# Tuning a minibinder against a FAS1 domain-containing protein

The target, a FAS1 domain-containing protein from Chitinophagaceae: MKKIRNYILFGCIILVAFQSCKKDHIIGGSLHSAKFKGTTYEYLHTNRLFDTLILLIDKTGLKDEVNASNTTFFAPTNYCIYNYVKKVVQTRLQLQTGNENLVFNFDQLDFPSLKDSLRAYIFQGNIIRDSLNKNGTLYTAKDGEQRLITLEEDPSNTYVNAGFTDRPKYIYITKIFGARDPVDPDSLAALPESQRDVKDIIQSSGIITNNGVVHVIGNSHIFTFAKQPK

The starting minibinder, 76 residues long: SEEEKRQRIIAYLLLEVAKKHPLYAEIFEGVEYEEEKPTKEDVEFVLEVFKEAANYNPILMKKAFKKAVEKKKKLQ

Backbone model:
Amino acid sequence: MKKIRNYILFGCIILVAFQSCKKDHIIGGSLHSAKFKGTTYEYLHTNRLFDTLILLIDKTGLKDEVNASNTTFFAPTNYCIYNYVKKVVQTRLQLQTGNENLVFNFDQLDFPSLKDSLRAYIFQGNIIRDSLNKNGTLYTAKDGEQRLITLEEDPSNTYVNAGFTDRPKYIYITKIFGARDPVDPDSLAALPESQRDVKDIIQSSGIITNNGVVHVIGNSHIFTFAKQPK
Amino acid sequence: SEEEKRQRIIAYLLLEVAKKHPLYAEIFEGVEYEEEKPTKEDVEFVLEVFKEAANYNPILMKKAFKKAVEKKKKLQ
């Protein structure tokens, strides 16, 4: 009884820590990987952070491809799509027209032209943590382009400073521009912006659906892996 | 040691958060929290669970961890 109570107590403590962050627009799964009884498309309906993504899937006609068996989907949140609309499309139009007050909204997107852009987030096969390492693997998305998927240690001292002996390891998805970015900071800093890779953390990984796997990309990601115009 | 003291404080703060949760507060009502608190085995268990959670949910766990550190600073 004491042993069972101790494990229940510590399990509950971890769940409470998760719940204390739920209002910060962060998607949390279980302590390990989440299992969801439903399709990937149905999973997306469980969290309002995917409302814009659902609209994008519907308007591009990709529901069946997202729900295809044995499929891994890297899901951008509303923030990722908002970043694209405001930081890329709106900014480009403002620069081109010289109108700093120009407003561009999601509903003005050319959705047929974004079909392949969304396919860049859909992969055949189950891409899971156990298959990944620091060097990474190139995977071909449904749009025919490759993405580098890596498993890398937390680069910060957050957990080391708290006395953890091991750093947690995170999944990253990278669109490579030119050659893969060098590890050396001076070499990286010497690259022009156009040749720097676009690398994004997975904020919630390994969600198992009836048809495949979902990885939720971090909110700072810009949909289409686009770079901000200057 | 200083590290053992810090780990005990973190575990204590996590227990206090659980006690205030609406779903779990009822279950833990009247549960006795010892001043010596978690054993060495309990601390190792909590740290392993945190590491696994941080592996799968890096941003959520980092925010939760920062909140726990902030509460520790207020206790000092």

Every structure and every verdict on binding here comes from computation rather than experiment.

The starting binder meets the site mainly through its second and third helices. Its Leu47, Phe50 and Phe65 gather around target Phe164, while its Lys51 and Lys62 form salt bridges with target Asp166 and Asp154, respectively. Near the turn between these helices, binder Asn55 and Tyr56 hydrogen-bond to the target's backbone. Each mutant is built on the best design so far, the current lead, and compared with it.

## p.Arg6Val

Here's the takeaway for p.Arg6Val: predicted binding deteriorates sharply. Arg6, in the binder's first helix, only grazes target Asn161 and Ala162, yet with valine the binder cannot be placed reliably. Losing arginine's reach or charge may matter, although such faint contacts explain little.

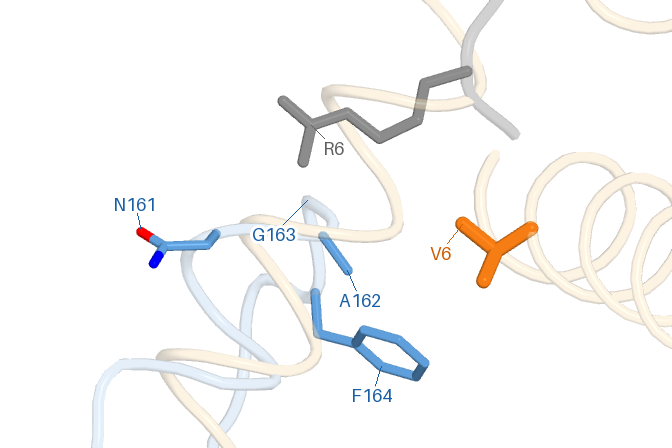
The p.Arg6Val change is overlaid on the earlier pose, with the old side chain gray, the new one orange, and target Asn161, Ala162, Gly163 and Phe164 blue. Throughout, dashed lines are the polar contacts of just the one model drawn; the description keeps to bonds found in a majority of the models.

## p.Leu60Glu

Placed in the current lead, p.Leu60Glu shifts modelled binding very unfavorably. Binder Leu60, in helix 3, has no consistent target partner, and the mutant finds no dependable pose. Replacing a hydrophobic side chain with a charge could disturb the binder's own packing.

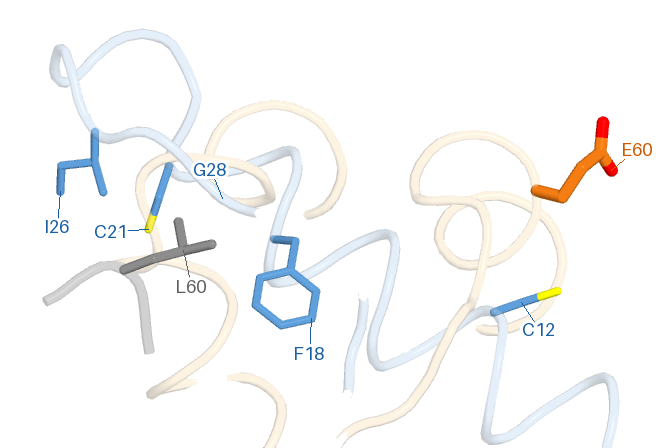
The p.Leu60Glu change is overlaid on the earlier pose, with target Cys12, Phe18 and Ile26.

## p.His21Tyr

As a result of p.His21Tyr, predicted affinity decreases steeply. His21 sits in a binder loop without lasting target contacts, and tyrosine leaves the docking uncertain. The larger ring may be hard to accommodate.

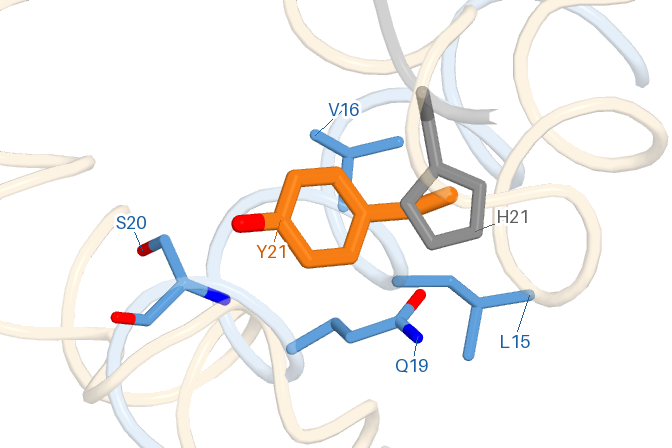
The p.His21Tyr change is overlaid on the earlier pose, with target Leu15, Val16 and Gln19.

## p.His21Arg

The takeaway for p.His21Arg is that computed binding deteriorates badly. The same uninvolved loop histidine becomes a long, positive side chain, and again no trustworthy complex emerges. Tyrosine and arginine differ chemically, so their shared bulk is a plausible cause.

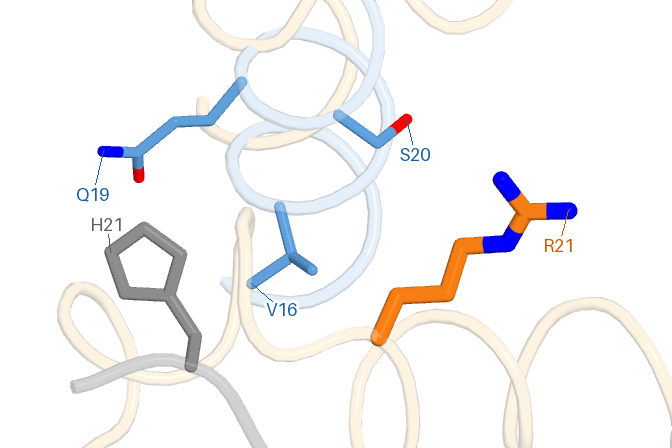
The p.His21Arg change is overlaid on the earlier pose, with target Val16, Gln19 and Ser20.

## p.Phe50Tyr

In the current lead, p.Phe50Tyr shifts predicted binding unfavorably. Binder Phe50, in helix 2, rests against target Phe164, whereas the mutant has no settled placement. Tyrosine adds only a hydroxyl, which may be costly to bury without a hydrogen-bond partner.

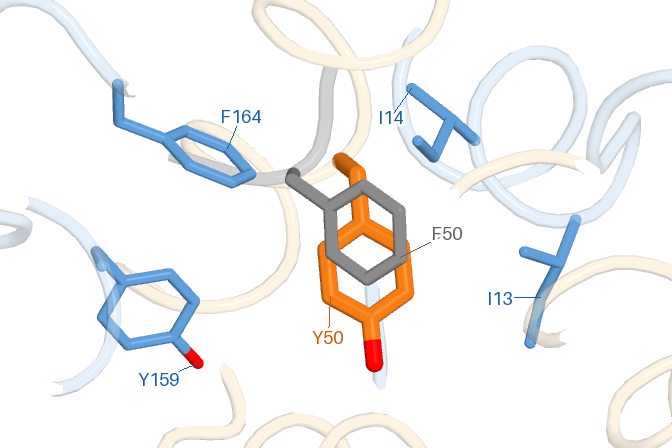
The p.Phe50Tyr change appears with target Ile13, Ile14, Tyr159 and Phe164.

## p.Arg6Lys + p.Phe28Trp + p.Ile59Val

With p.Arg6Lys + p.Phe28Trp + p.Ile59Val, expected affinity holds. The pose moves, but binder Lys6 still brushes target Asn161, and binder loop position 28 still lacks a regular partner. In helix 3, valine keeps isoleucine's packing against target Gln203. Each change preserves its chemical class, which may explain the tolerance. None is carried forward.

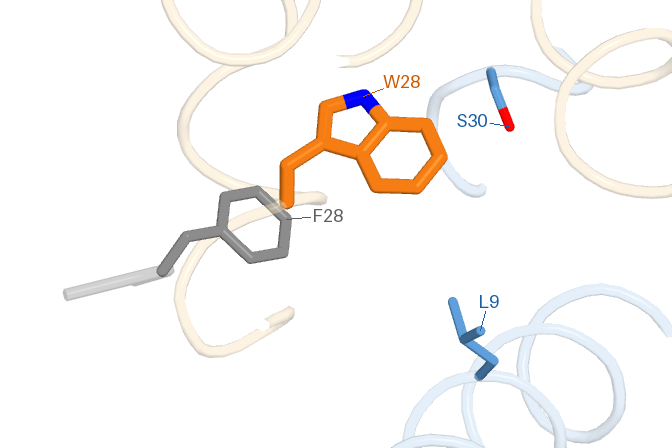
The p.Phe28Trp change appears with target Leu9 and Ser30, the old binder overlaid on the new pose.

## p.Glu52Asp

For p.Glu52Asp, the takeaway is that modelled binding deteriorates severely. Binder Glu52, in helix 2, just reaches target Leu31, and with aspartate the complex is poorly defined. The charge is unchanged and the side chain only one carbon shorter, and the contacts do not explain so large a loss.

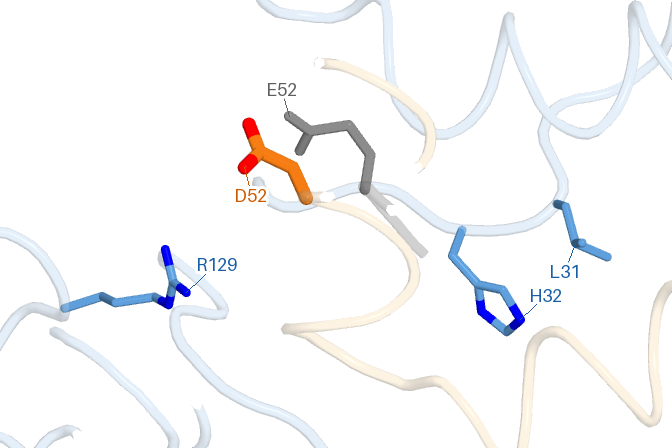
The p.Glu52Asp change appears with target Leu31, His32 and Arg129.

## p.Phe45Tyr

Introduced into the current lead, p.Phe45Tyr favorably shifts predicted binding. Binder Phe45, in helix 2, lies against target Tyr7 and Phe10. Tyrosine instead meets target Cys12 in an altered pose, and binder Lys66 gains packing against target Thr158. No hydrogen bond appears for the new hydroxyl, so the benefit may come from repositioning. This mutant becomes the current lead.

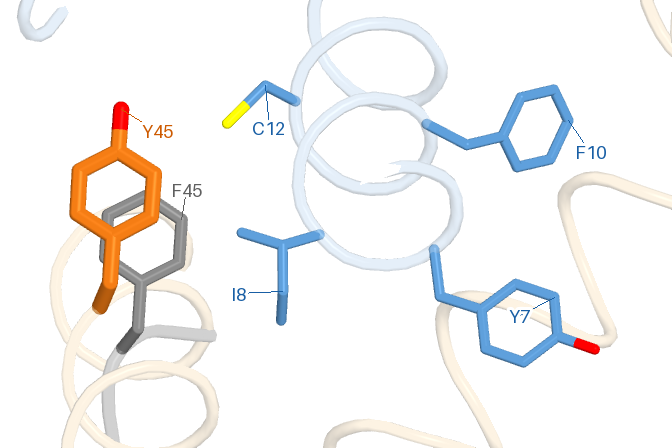
The p.Phe45Tyr change appears with target Tyr7, Ile8, Phe10 and Cys12.

## p.Asn57His

After p.Asn57His, computed affinity holds. Binder Asn57, in the loop between helices 2 and 3, hydrogen-bonds to the backbone of target Gly28 in the current lead. As the pose adjusts, histidine instead hydrogen-bonds to target Ser204 and leans against it. The trade seems even, and the change is not adopted here.

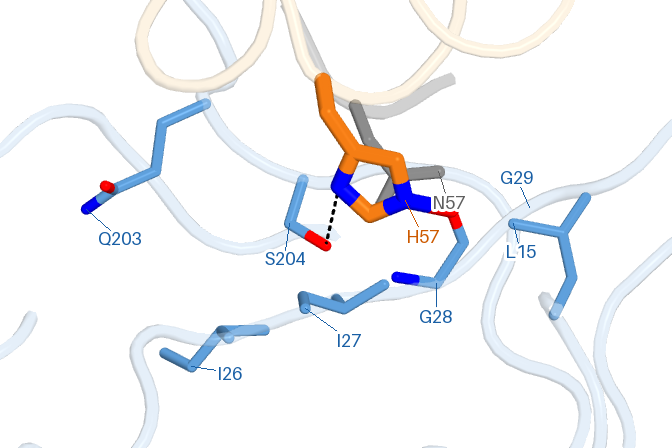
The p.Asn57His change appears with target Gly28, Gly29, Gln203 and Ser204.

## p.Glu52Arg + p.Pro58Lys + p.Ile59Gln

Here's the takeaway for p.Glu52Arg + p.Pro58Lys + p.Ile59Gln: predicted binding deteriorates greatly. In the current lead, binder Glu52 lies against target Leu31. At the start of binder helix 3, Pro58 nestles among target Tyr170, Ile201 and Gln203, and binder Ile59 also meets that glutamine. The mutant has no credible pose. Charge reversal or lost nonpolar packing could be responsible, but the changes cannot be separated.

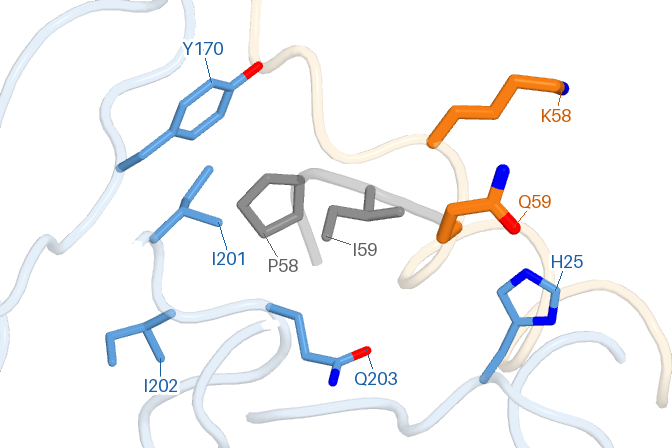
The p.Pro58Lys + p.Ile59Gln changes are overlaid on the earlier pose, with target Tyr170, Ile201 and Gln203.

## p.Glu36Met

Placed in the current lead, p.Glu36Met leaves modelled binding about where it was. Binder loop residue Glu36 skims target Met1 and Ile4, while methionine settles against target Phe10 in a shifted pose. Binder Phe28 and Val46 also pick up target Ile13 and Phe10, respectively. Extra contacts need not make a better design, and the lead is unchanged.

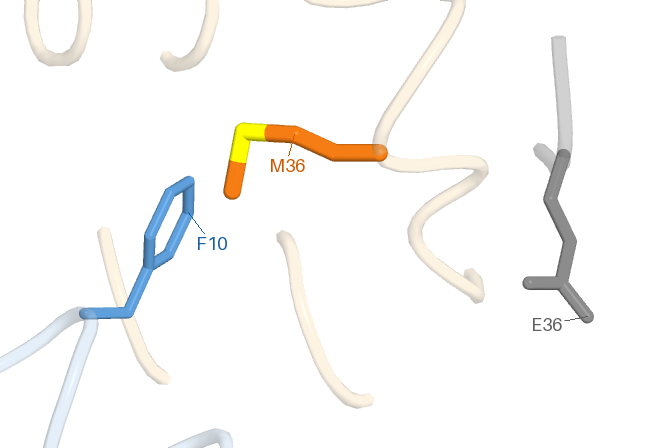
The p.Glu36Met change appears with target Phe10, the old binder overlaid on the new pose.

## p.Arg6Leu

As a result of p.Arg6Leu, expected affinity decreases sharply. Binder Arg6 rests on target Gly163 in this lead, and leucine leaves the binder without a reliable placement. Both valine and leucine fare badly, while lysine is tolerated in combination, suggesting a preference for a long, positive side chain.

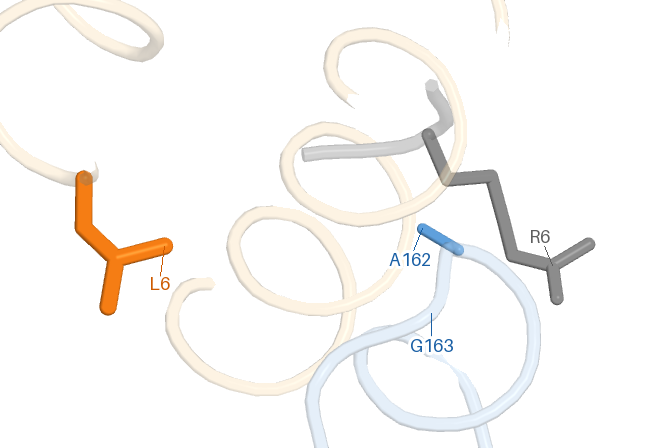
The p.Arg6Leu change is overlaid on the earlier pose, with target Ala162 and Gly163.

## p.Glu36Pro

The takeaway for p.Glu36Pro is that computed binding deteriorates steeply. Binder Glu36 has only glancing contact with target Met1 and Ile4, yet proline makes the docking uncertain. Those contacts do not explain the loss. Proline restricts the backbone, which may be awkward in this particular sequence background.

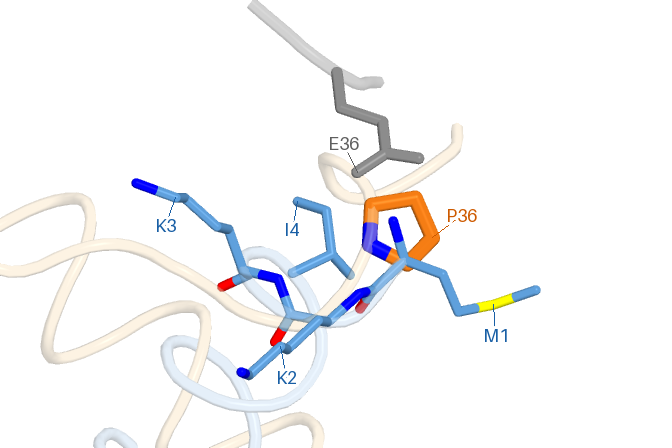
The p.Glu36Pro change is overlaid on the earlier pose, with target Met1, Lys2, Lys3 and Ile4.

## p.Ile27Lys + p.Glu36Pro + p.Asn57His

Together in the current lead, p.Ile27Lys + p.Glu36Pro + p.Asn57His shift predicted binding very favorably. All three sit in binder loops. Position 27, previously unengaged, now brushes target Thr46 and Asn47, while position 36 gives up its faint contacts. Position 57 exchanges its hydrogen bond to target Gly28 for packing against target Ser204.

The pose also moves. Binder Pro22 meets target Tyr79, binder Glu26 forms a salt bridge with target Arg48, and binder Glu48 lies against target Phe164. Meanwhile, binder Ile10 leaves target Ala162, and binder Phe50 leaves target Tyr159 and Phe164.

Alone, the proline is damaging and the histidine neutral, and the lysine is untested, so no single change earns the credit. The gain plausibly reflects the rearranged interface. All three are carried forward in the new lead.

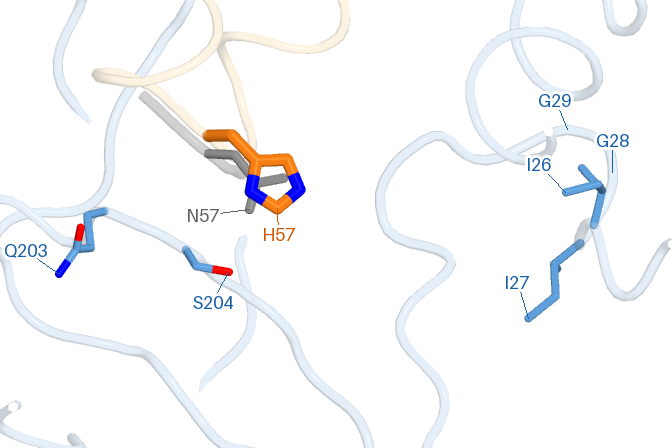
The p.Asn57His change appears with target Ile26, Gly28, Gln203 and Ser204.

## p.Glu48Lys

Following p.Glu48Lys, modelled affinity holds. At this position in binder helix 2, both side chains press against target Phe164, despite some movement of the pose. The contact probably uses their hydrocarbon stems, making the charge at the tip unimportant. The lead keeps glutamate.

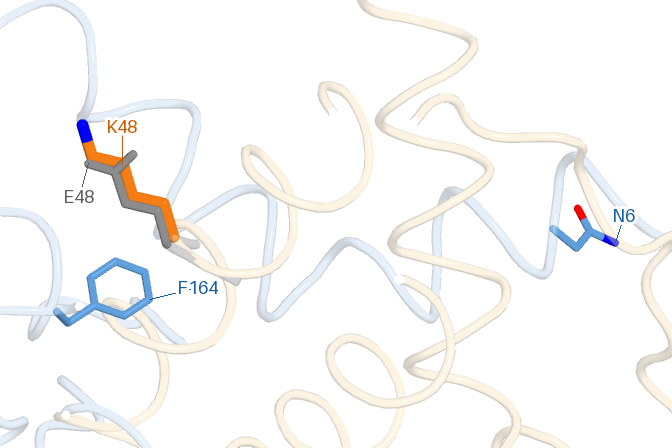
The p.Glu48Lys change appears with target Asn6 and Phe164.

## p.Glu26Asp

Here's the takeaway for p.Glu26Asp: predicted binding holds steady. The shorter acid in this binder loop retains both the packing and the salt bridge with target Arg48, so charge may matter more than length. The pose adjusts, bringing binder Ile10 to target Phe18 and binder Phe28 to target Ile13. The change is not kept.

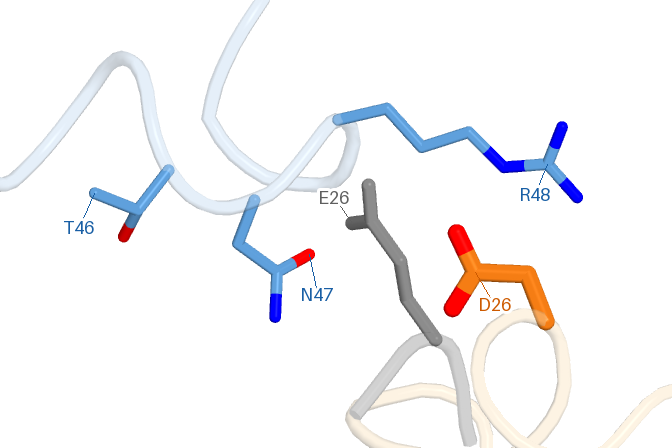
The p.Glu26Asp change appears with target Thr46, Asn47 and Arg48.

## p.Gln7Ile

Added to the current lead, p.Gln7Ile shifts computed binding very unfavorably. Neither side chain at this helix 1 position consistently touches the target, but the binder repositions. Its Ile10, Val49 and Ile59 gain packing against target Ile14, Leu31 and Gln203, respectively. Its Pro22, Glu26 and Glu48 lose their respective contacts with target Tyr79, Arg48 and Phe164. The lost set, including the salt bridge, appears more valuable, though why the pose moves is unclear.

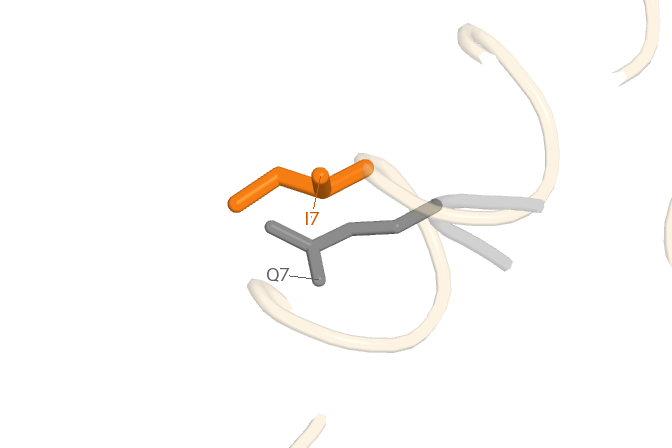
The p.Gln7Ile change is shown with the old binder overlaid on the new pose and no target residue near enough to draw.

## p.His21Asn

As a result of p.His21Asn, predicted affinity increases. At this binder loop position, histidine and asparagine alike only graze target Gln203, but the pose shifts and binder Glu29 gains a salt bridge with target Arg48. A smaller polar residue may let the loop settle better. That fits the losses with bulkier tyrosine and arginine, although those arise in the starting design. The change is kept.

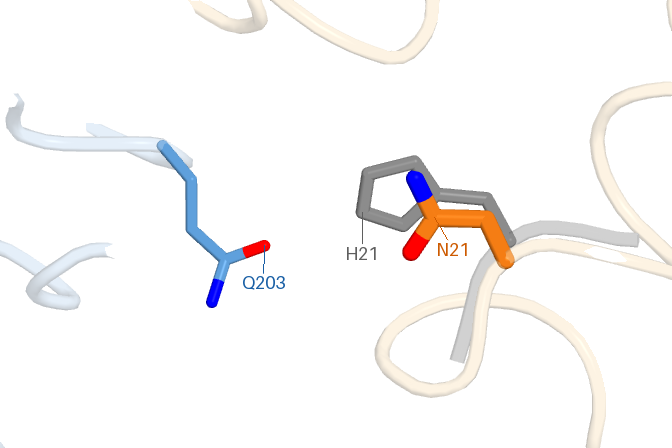
The p.His21Asn change appears with target Gln203.

## The resulting design

The best design overall carries p.His21Asn + p.Ile27Lys + p.Glu36Pro + p.Phe45Tyr + p.Asn57His. It is predicted to bind far better than the start, with a confidently modelled interface.

Its sequence: SEEEKRQRIIAYLLLEVAKKNPLYAEKFEGVEYEEPKPTKEDVEYVLEVFKEAANYHPILMKKAFKKAVEKKKKLQ

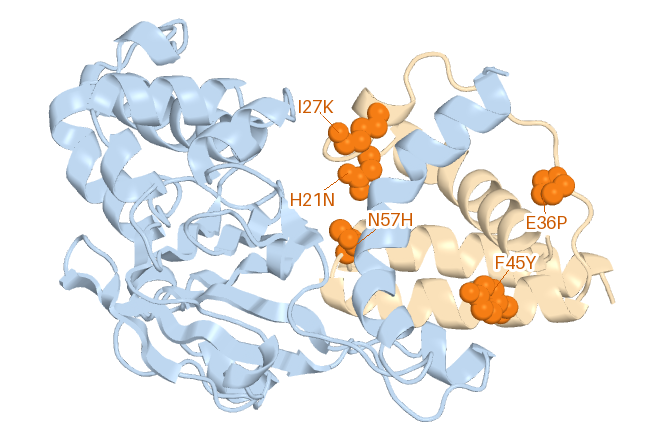
The whole final complex shows the target in pale blue and the binder in pale orange, with side chains that differ from the start as orange spheres.

## What this target wants from a binder

The predictions favor nonpolar surface against target Phe164, supplied by binder Leu47, Phe65 and probably the stem of residue 48. Compact binder residues Ala54 and Pro58 fit against target Pro168 and Tyr170, respectively. Long, positive side chains at binder positions 51 and 62 pair with target Asp166 and Asp154. Binder Asn55 offers an amide for hydrogen bonding, engaging target Arg129 and Lys169, while aromatic binder Tyr56 lies against that arginine and pairs its backbone with target Ser205. Most of these positions are never varied, so their support is structural.

The favored pose also uses the binder loop after helix 1. Its nonpolar Pro22 and Leu23 cover the patch around target Leu49, Phe50 and Tyr79, and its acids at positions 26 and 29 engage target Arg48. Either glutamate or aspartate serves at 26.

Elsewhere in the binder, the predictions favor a small polar residue at 21, tyrosine at 45, a positive charge at 6, and Lys27, Pro36 and His57 as a set. They disfavor bulk at 21, tyrosine at 50, aspartate at 52, glutamate at 60, isoleucine at 7 and proline at 36 on its own. Most of these positions scarcely touch the target, so a lack of contacts does not make a residue safe to change.